The target is an AraC family transcriptional regulator from the bacterium *Pedobacter*, and the sequence used here may be one domain of it. Proteins of this family typically bind DNA through helix-turn-helix motifs.

Target sequence: MKSVWDHITALHDHVLSHLDDRLSLTDLAKKFNISASTMRKQFQKQYHISLYRFIQQNRMEKALLLLREGKLTIGEVGVAVGYFEPANFTNAFIKYYGLSPKHANEIRLPNSAQAS

The site combines helical residues (Arg40, Lys41, Gln44, Tyr52, Arg53, Gln57, Glu61, Leu64, Lys95, Tyr96 and Tyr97) with loop residues (His48, Ile49, Ser50, Gly98, Ile107, Arg108 and Pro110). It is rich in positive charge, with a greasy patch around Leu64, Tyr97, Ile107 and Pro110.

The binder is an antibody Fv, a heavy-chain and a light-chain variable domain, numbered sequentially along each chain. All structures and outcomes below are computed predictions; none has been measured in an assay.

Starting design: VH: QVQLQQSDAELVKPGASVKISCKASGYDFTIDRMHWVKQKPEQGLEWIGYIFPRYDITKYNEKFKGKATLTADKSSSTAYMQLNSLTSEDSAVYFCKMESFYYWGQGTTLTVSS VL: DIVMTQSQKFMSTSLGNRVSVTCKASQNVYNELAWFQQKPGQSPKTLIYSADTLHSGVPDRFTGSGSGTDFTLTINNVQSEDLAEYFCQQNDDANLTFGGGTKLEIK

Structure prediction before any mutation:
Amino acid sequence: MKSVWDHITALHDHVLSHLDDRLSLTDLAKKFNISASTMRKQFQKQYHISLYRFIQQNRMEKALLLLREGKLTIGEVGVAVGYFEPANFTNAFIKYYGLSPKHANEIRLPNSAQAS
Amino acid sequence: QVQLQQSDAELVKPGASVKISCKASGYDFTIDRMHWVKQKPEQGLEWIGYIFPRYDITKYNEKFKGKATLTADKSSSTAYMQLNSLTSEDSAVYFCKMESFYYWGQGTTLTVSS
Amino acid sequence: DIVMTQSQKFMSTSLGNRVSVTCKASQNVYNELAWFQQKPGQSPKTLIYSADTLHSGVPDRFTGSGSGTDFTLTINNVQSEDLAEYFCQQNDDANLTFGGGTKLEIK
């Protein structure tokens, strides 16, 4: 029988492997059989960041890497990280990095101190 | 056990500079923006700016451009705010705060006195 | 800049009562709204983030509601330790702005 901790660990891993999905908090709560309130509170307790912010950070980090690869349009990158309206992606990217996606090459990547 | 520990209170003369530190522990401080906030007695909270250590991005409230300089040392998980050309109007309590983790430092009192 | 307005600067109540603190944003900030408590002589403490989500360790007698431009912090069953000033903050555009504060007295 899984604990709330185990459910939240599974949620964390699910988010990281499904950044291109909608990832609505209501749907995630149903998927992991916990209330939305418990999900948000326990995630913050366990990972010291809100679930919403965790999703945002990981989407933006993936978006930056995809933009710097140069193989996708800005709109395609947005879809790849779960933004299905191009304006929403652009606004989120600007809010997170302070620059438009057009200027992604100006954002310095962390030196080999990759998040592990 | 996320914690932001700020440097001790400072008493300085007008015209000087001061550097206030904010050491983070209990999380990877590079993945979140660190904000700095000013509070004078009987006054509200005033946003100074942020640093995003992972990407070395800073942003400043226009009022504080030229007054404040924000830096970070990733190896020590410490954010810094330098305040220049101090006047009595800079006397306040200064806080660091995390954007996404929602924790505040304990505050650093700066007194600028002749 | 996004202006955050707390129309009540001062509120007075009795132990066990319910009080509501309001905050209005000058433009849509979605759910990017936090509430802080600051007790005399202390640093701010986060109560609510994302408009309605309790921060770790905060009693559930605090609740947050609203979205867009109109937000409310409700304190149920007010306790003596709730003597404090309460601020709202938005971070929708990363230029943080704060409400002017609402000071709660307990009589």

In the starting model, heavy-chain Tyr55 sits on the greasy patch, while heavy-chain Arg54 pairs with target Glu61. Heavy-chain Glu99 and light-chain Glu32 form salt bridges with target Arg53, and light-chain Asp52 and Asp92 do so with target Arg40 and Lys95. Each variant below is compared with the working design, meaning the best so far.

## Variant 1: heavy-chain Y55F/light-chain N95P

This double mutation is expected to reduce affinity, and the starting design remains the working design. Heavy-chain Tyr55, in CDR-H2, packs against target Leu64, Tyr97, Ile107 and Pro110; light-chain Asn95, in CDR-L3, has no steady contact. The variant's placement is too uncertain to read new contacts from. Phenylalanine keeps the aromatic ring and loses only the hydroxyl, so the old contacts do not explain the result, nor can the two mutations be separated.

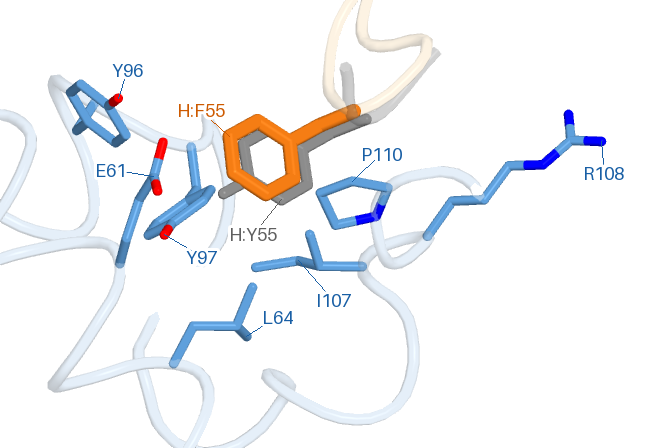
Heavy-chain Y55F near target Leu64, Tyr97, Ile107 and Pro110, with the old side chain gray, the new one orange and the target blue. Only one of the repeated predictions is pictured each time, with dashes for its possible hydrogen bonds; some don't hold up in repeat predictions, and the text doesn't count them.

## Variant 2: heavy-chain R33F

With this single mutation the antibody is much less likely to bind, by the model, so Arg33 stays. In CDR-H1, the Arg33 side chain hydrogen-bonds to the backbone of target Lys95 and Tyr96 and packs on Tyr96, although it lies near the like charge of target Arg53. Phenylalanine cannot make those hydrogen bonds, which probably accounts for much of the loss. Its own position is not predicted reliably.

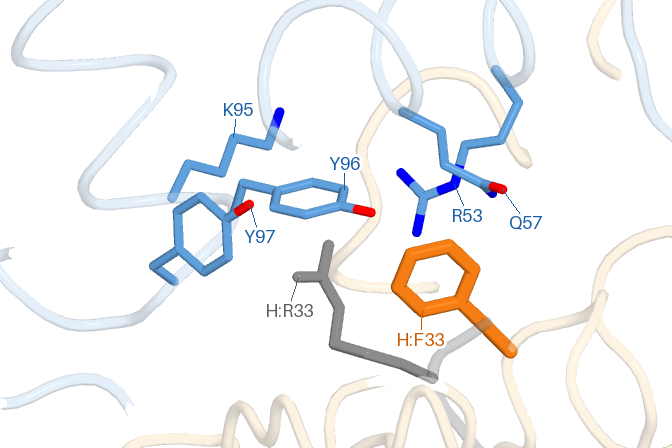
Heavy-chain R33F near target Arg53, Lys95 and Tyr96.

## Variant 3: heavy-chain Y55K

The calculation strongly disfavors this mutation, and Tyr55 is retained. The residue being replaced lies across target Leu64, Tyr97, Ile107 and Pro110, a largely nonpolar surface. Lysine swaps an aromatic ring for a flexible charged chain, a poor match for such a surface and, by inference, the reason for the drop. The model offers no dependable view of lysine's contacts.

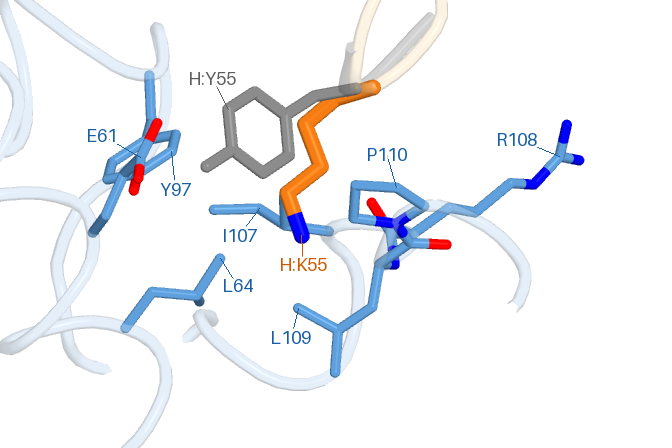
Heavy-chain Y55K, laid onto the earlier design's pose, near target Leu64, Tyr97, Ile107 and Pro110.

## Variant 4: heavy-chain F101P/light-chain Y30H

This pair is expected to be a stronger binder and becomes the working design. In CDR-H3, heavy-chain Phe101 packs on target His48 and Ile49; Pro101 keeps the His48 contact, and its backbone gains a hydrogen bond to target Gln44. Light-chain position 30, in CDR-L1, lacks a steady contact before and after. Elsewhere, heavy-chain Ser100 no longer packs on target Arg53, and light-chain Asp92 loses its salt bridge with Lys95. The new hydrogen bond may help, but the mutations' shares are unknown.

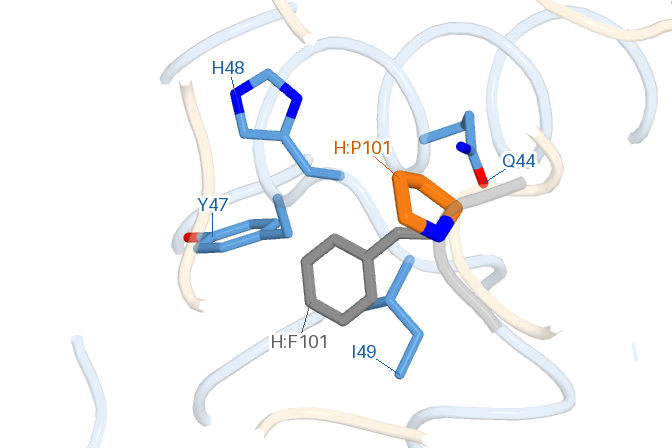
Heavy-chain F101P near target Gln44, His48 and Ile49.

## Variant 5: light-chain N91D

Here the predicted affinity is essentially unchanged, and the working design keeps Asn91. This CDR-L3 residue uses its backbone to hydrogen-bond to target Lys95. Asp91 gives up that bond and instead forms a salt bridge with target Arg53. The acid suits the basic partner, but the lost hydrogen bond plausibly offsets the gain.

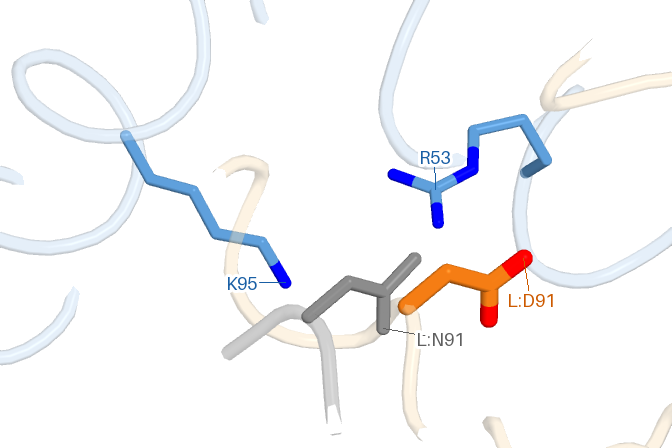
Light-chain N91D near target Arg53 and Lys95.

## Variant 6: heavy-chain R33K/heavy-chain Y102N

The calculation favors this pair, and both mutations are carried forward. Lys33 still hydrogen-bonds through its side chain to the backbone of target Lys95 and Tyr96, and still sits close to positively charged Arg53. In CDR-H3, Tyr102 hydrogen-bonds to and packs on target Ser50, whereas Asn102 has no steady contact. The packing of heavy-chain Ser100 on Ile49 and of Pro101 on His48 also disappears. Contacts are mostly lost, so they do not explain the gain, and neither mutation can be credited alone.

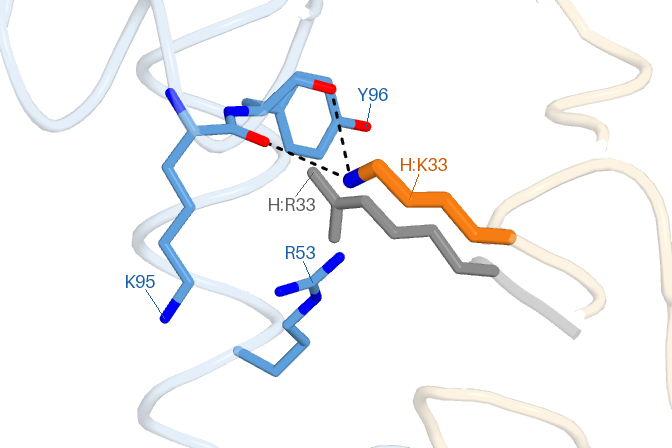
Heavy-chain R33K near target Arg53, Lys95 and Tyr96.

## Variant 7: heavy-chain E99G

This mutation makes the antibody less likely to bind, by the model, and Glu99 is kept. Glu99, in CDR-H3, packs on target Arg53 and forms a salt bridge with it. Gly99 touches nothing steadily. Having no side chain, glycine leaves nothing to engage the arginine, and this is the likely cause.

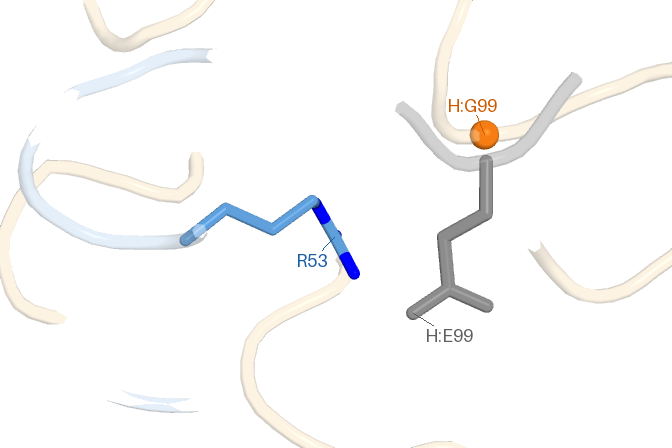
Heavy-chain E99G near target Arg53.

## Variant 8: light-chain N31G/light-chain T53N/light-chain N91D

The triple mutant is expected to enhance affinity, and all three mutations enter the working design. Position 31, in CDR-L1, has no steady contact either way. In CDR-L2, Thr53 is also idle, while Asn53 packs on target Gln44. Asp91 replaces a backbone hydrogen bond to Lys95 with a salt bridge and a backbone hydrogen bond, both to Arg53. Light-chain Asp92 gains a hydrogen bond to target Tyr52, and heavy-chain Lys33 is no longer close to Arg53. The added acid near Arg53 may contribute, although the gain belongs to the set.

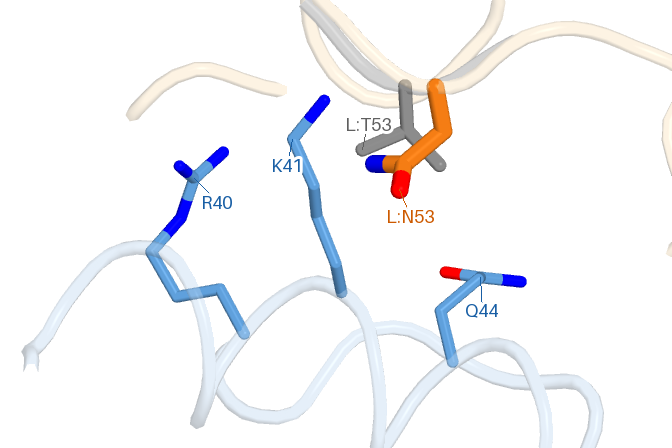
Light-chain T53N near target Arg40, Lys41 and Gln44, with the old binder laid onto the new pose.

## Variant 9: light-chain N95P

Tested alone, this mutation is favored by the calculation and joins the working design. Neither Asn95 nor Pro95 steadily touches the target. Heavy-chain Lys33 gains a side-chain hydrogen bond to the backbone of Lys95, while light-chain Asp92 loses its bond to Tyr52. Those distant changes do not clearly explain the result; proline's stiffer backbone may steady the CDR-L3 loop. The same mutation appears in the disfavored first variant, but beside Y55F and in a different background.

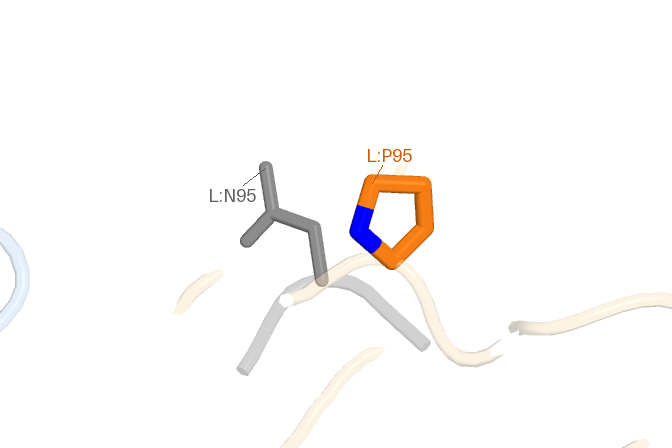
Light-chain N95P, with no target residue close enough to be drawn.

## Variant 10: light-chain Y49P

This framework mutation is expected to yield a much weaker binder, so Tyr49 remains. Both Tyr49 and Pro49 pack on target Gln44, yet the surroundings suffer: light-chain Ser50 loses its hydrogen bond to Gln44, Asn53 stops packing there, and heavy-chain Ile57 leaves target Ile107. Proline lacks the large aromatic side chain and restricts the backbone, which may disturb neighboring residues.

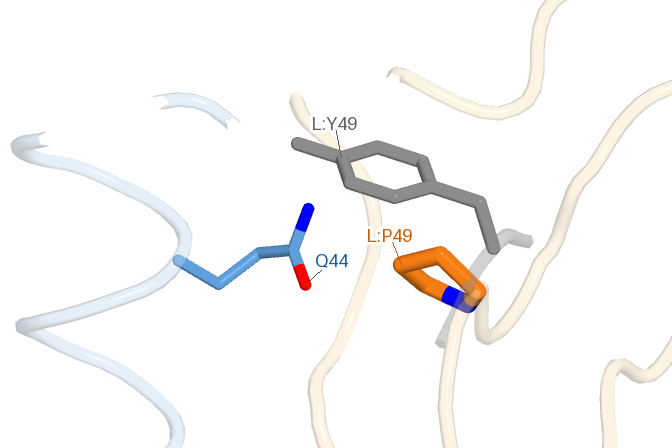
Light-chain Y49P near target Gln44.

## Variant 11: heavy-chain Y55N/light-chain H30W

The pair is strongly disfavored by the calculation, and neither mutation is kept. Heavy-chain Tyr55 still covers target Leu64, Tyr97, Ile107 and Pro110, and light-chain His30 now hydrogen-bonds to and packs on target Tyr52. The replacements cannot be placed with any certainty. Asparagine is small and polar, a likely mismatch for the greasy patch, but the tryptophan may share the blame.

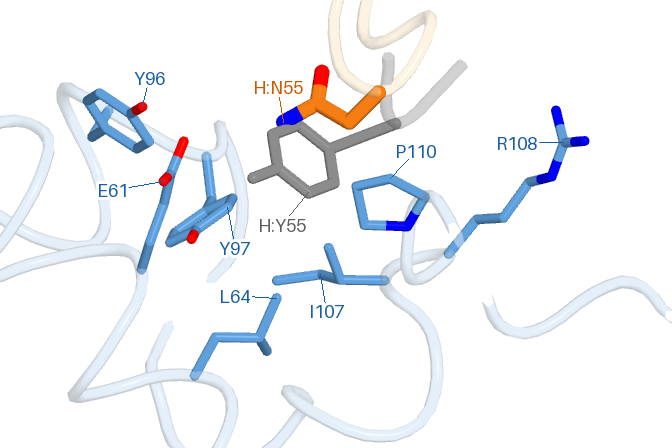
Heavy-chain Y55N near target Leu64, Tyr97, Ile107 and Pro110.

## Variant 12: heavy-chain E99T

By the model, this variant is more likely to bind, and Thr99 becomes part of the working design. Glu99 packs on target Arg53 and pairs with its charge; Thr99 exchanges this for a hydrogen bond to the same arginine. Unlike glycine, threonine retains a polar side chain that can engage Arg53. Light-chain Asp91, absent when glycine was tried, already supplies negative charge there, perhaps making Glu99's charge less necessary.

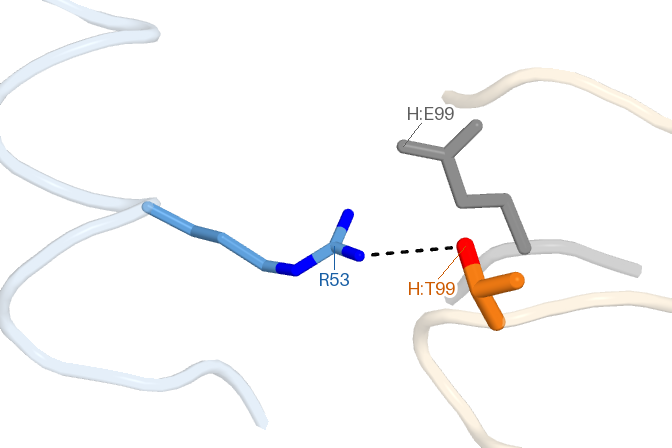
Heavy-chain E99T near target Arg53.

## Variant 13: heavy-chain I31N/heavy-chain Y55L/light-chain D91Q

This combination is expected to reduce affinity sharply, and the working design is unchanged. Heavy-chain Ile31 makes only marginal contact with target Gln57, Tyr55 packs on the greasy patch, and light-chain Asp91 holds Arg53 by a salt bridge and a backbone hydrogen bond. The new contacts cannot be read with confidence. Leucine is greasy but not aromatic, and glutamine carries no charge to pair with arginine; either loss could matter, and the data do not separate them.

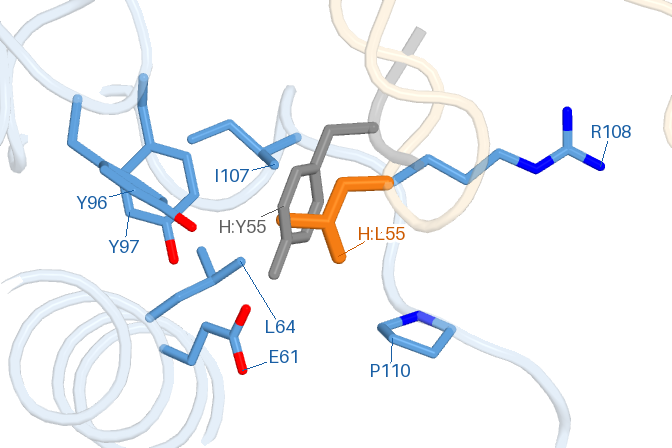
Heavy-chain Y55L near target Leu64, Tyr97, Ile107 and Pro110.

## Variant 14: light-chain S50D/light-chain D92E/light-chain D93E

The triple mutant is expected to be a far weaker binder, and none of its mutations is adopted. Ser50 hydrogen-bonds to target Gln44, Asp92 forms a salt bridge with Lys95, and Asp93 packs on Lys95. Asp50 instead pairs with Arg53, Glu92 keeps only a faint contact with Lys95, and Glu93 has none. The whole pose shifts: light-chain Glu32 gains a salt bridge with Lys95 and Tyr49 gains contacts with Gln44 and Ser50, but heavy-chain Asp32, Thr99 and Ser100 all lose Arg53. An extra acid competing for Arg53 may drive this, though the three mutations are not isolated.

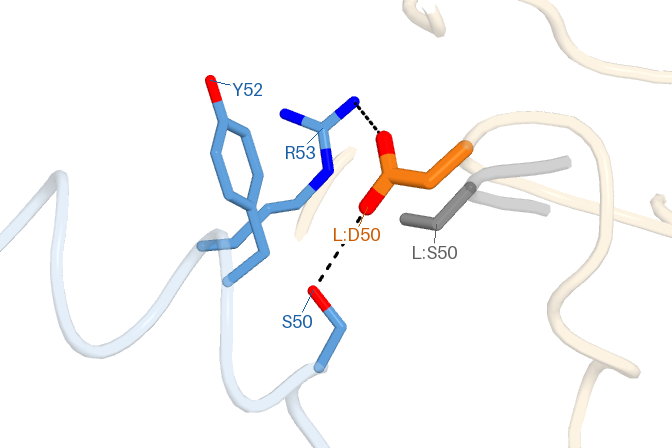
Light-chain S50D near target Ser50, Tyr52 and Arg53, with the old binder laid onto the new pose.

## Variant 15: heavy-chain R54V/heavy-chain S100I

For this pair the model sees about the same likelihood of binding, and the working design keeps Arg54 and Ser100. Val54 loses the salt bridge with target Glu61 but still packs on Pro110. Ile100 stays on Arg53 and adds Ile49, while heavy-chain Asp32 loses its salt bridge with Arg53. Extra greasy contact may compensate for lost charge pairing, but opposing effects cannot be told from two neutral ones.

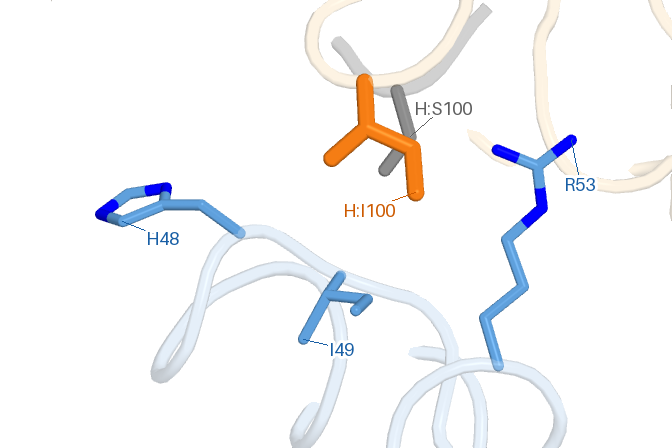
Heavy-chain S100I near target His48, Ile49 and Arg53.

## Variant 16: light-chain D52W/light-chain D91N

The calculation strongly disfavors this pair, and both aspartates stay. Asp52 forms a salt bridge with target Arg40, and its backbone hydrogen-bonds to Lys41. Trp52 packs on Ser37, Arg40 and Lys41 but cannot pair with their charges. Asn91 keeps the backbone hydrogen bond to Arg53 and loses the salt bridge; heavy-chain Thr99 also lets go of Arg53. Removing two acids from a basic surface is the probable cause, with the shares unresolved.

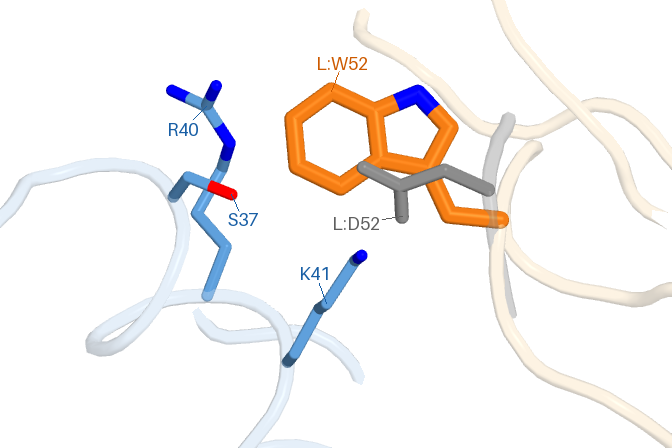
Light-chain D52W near target Ser37, Arg40 and Lys41.

## Resulting design

The best design is the one reached with heavy-chain E99T. It also carries heavy-chain R33K, F101P and Y102N, and light-chain Y30H, N31G, T53N, N91D and N95P. It is expected to be a far stronger binder than the starting design.

Final design: VH: QVQLQQSDAELVKPGASVKISCKASGYDFTIDKMHWVKQKPEQGLEWIGYIFPRYDITKYNEKFKGKATLTADKSSSTAYMQLNSLTSEDSAVYFCKMTSPNYWGQGTTLTVSS VL: DIVMTQSQKFMSTSLGNRVSVTCKASQNVHGELAWFQQKPGQSPKTLIYSADNLHSGVPDRFTGSGSGTDFTLTINNVQSEDLAEYFCQQDDDAPLTFGGGTKLEIK

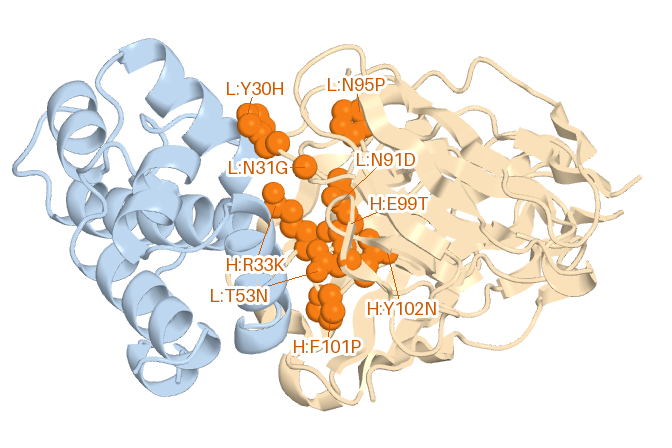
The final complex, with the target pale blue, the binder pale orange and the side chains changed from the start as orange spheres.

## What this target wants from a binder

The predictions favor a large aromatic side chain at heavy-chain 55, over target Leu64, Tyr97, Ile107 and Pro110. Every replacement tried for Tyr55 scores worse, though only lysine is tested alone. At heavy-chain 33, they favor a basic side chain that reaches the backbone of Lys95 and Tyr96. Arginine and lysine both do this, and phenylalanine alone is strongly disfavored.

Target Arg53 wants polar or acidic partners. At heavy-chain 99, threonine is preferred to glutamate and glycine is poor, each in its own background. Light-chain Asp91 makes little difference alone at first, but later combinations that remove it fare badly. Light-chain Asp52 and Asp92 suit Arg40 and Lys95, although their replacements are tested only in combinations. More acid is not automatically better, as the set containing S50D suggests.

Light-chain Tyr49 is best left in place, since proline there is strongly disfavored, while proline at light-chain 95 is favored once the surrounding design has changed. Heavy-chain 54 and 100 look more tolerant, with the caution that they are changed only together. The main things to avoid are lysine at heavy-chain 55, loss of the basic group at heavy-chain 33, and an empty position facing Arg53.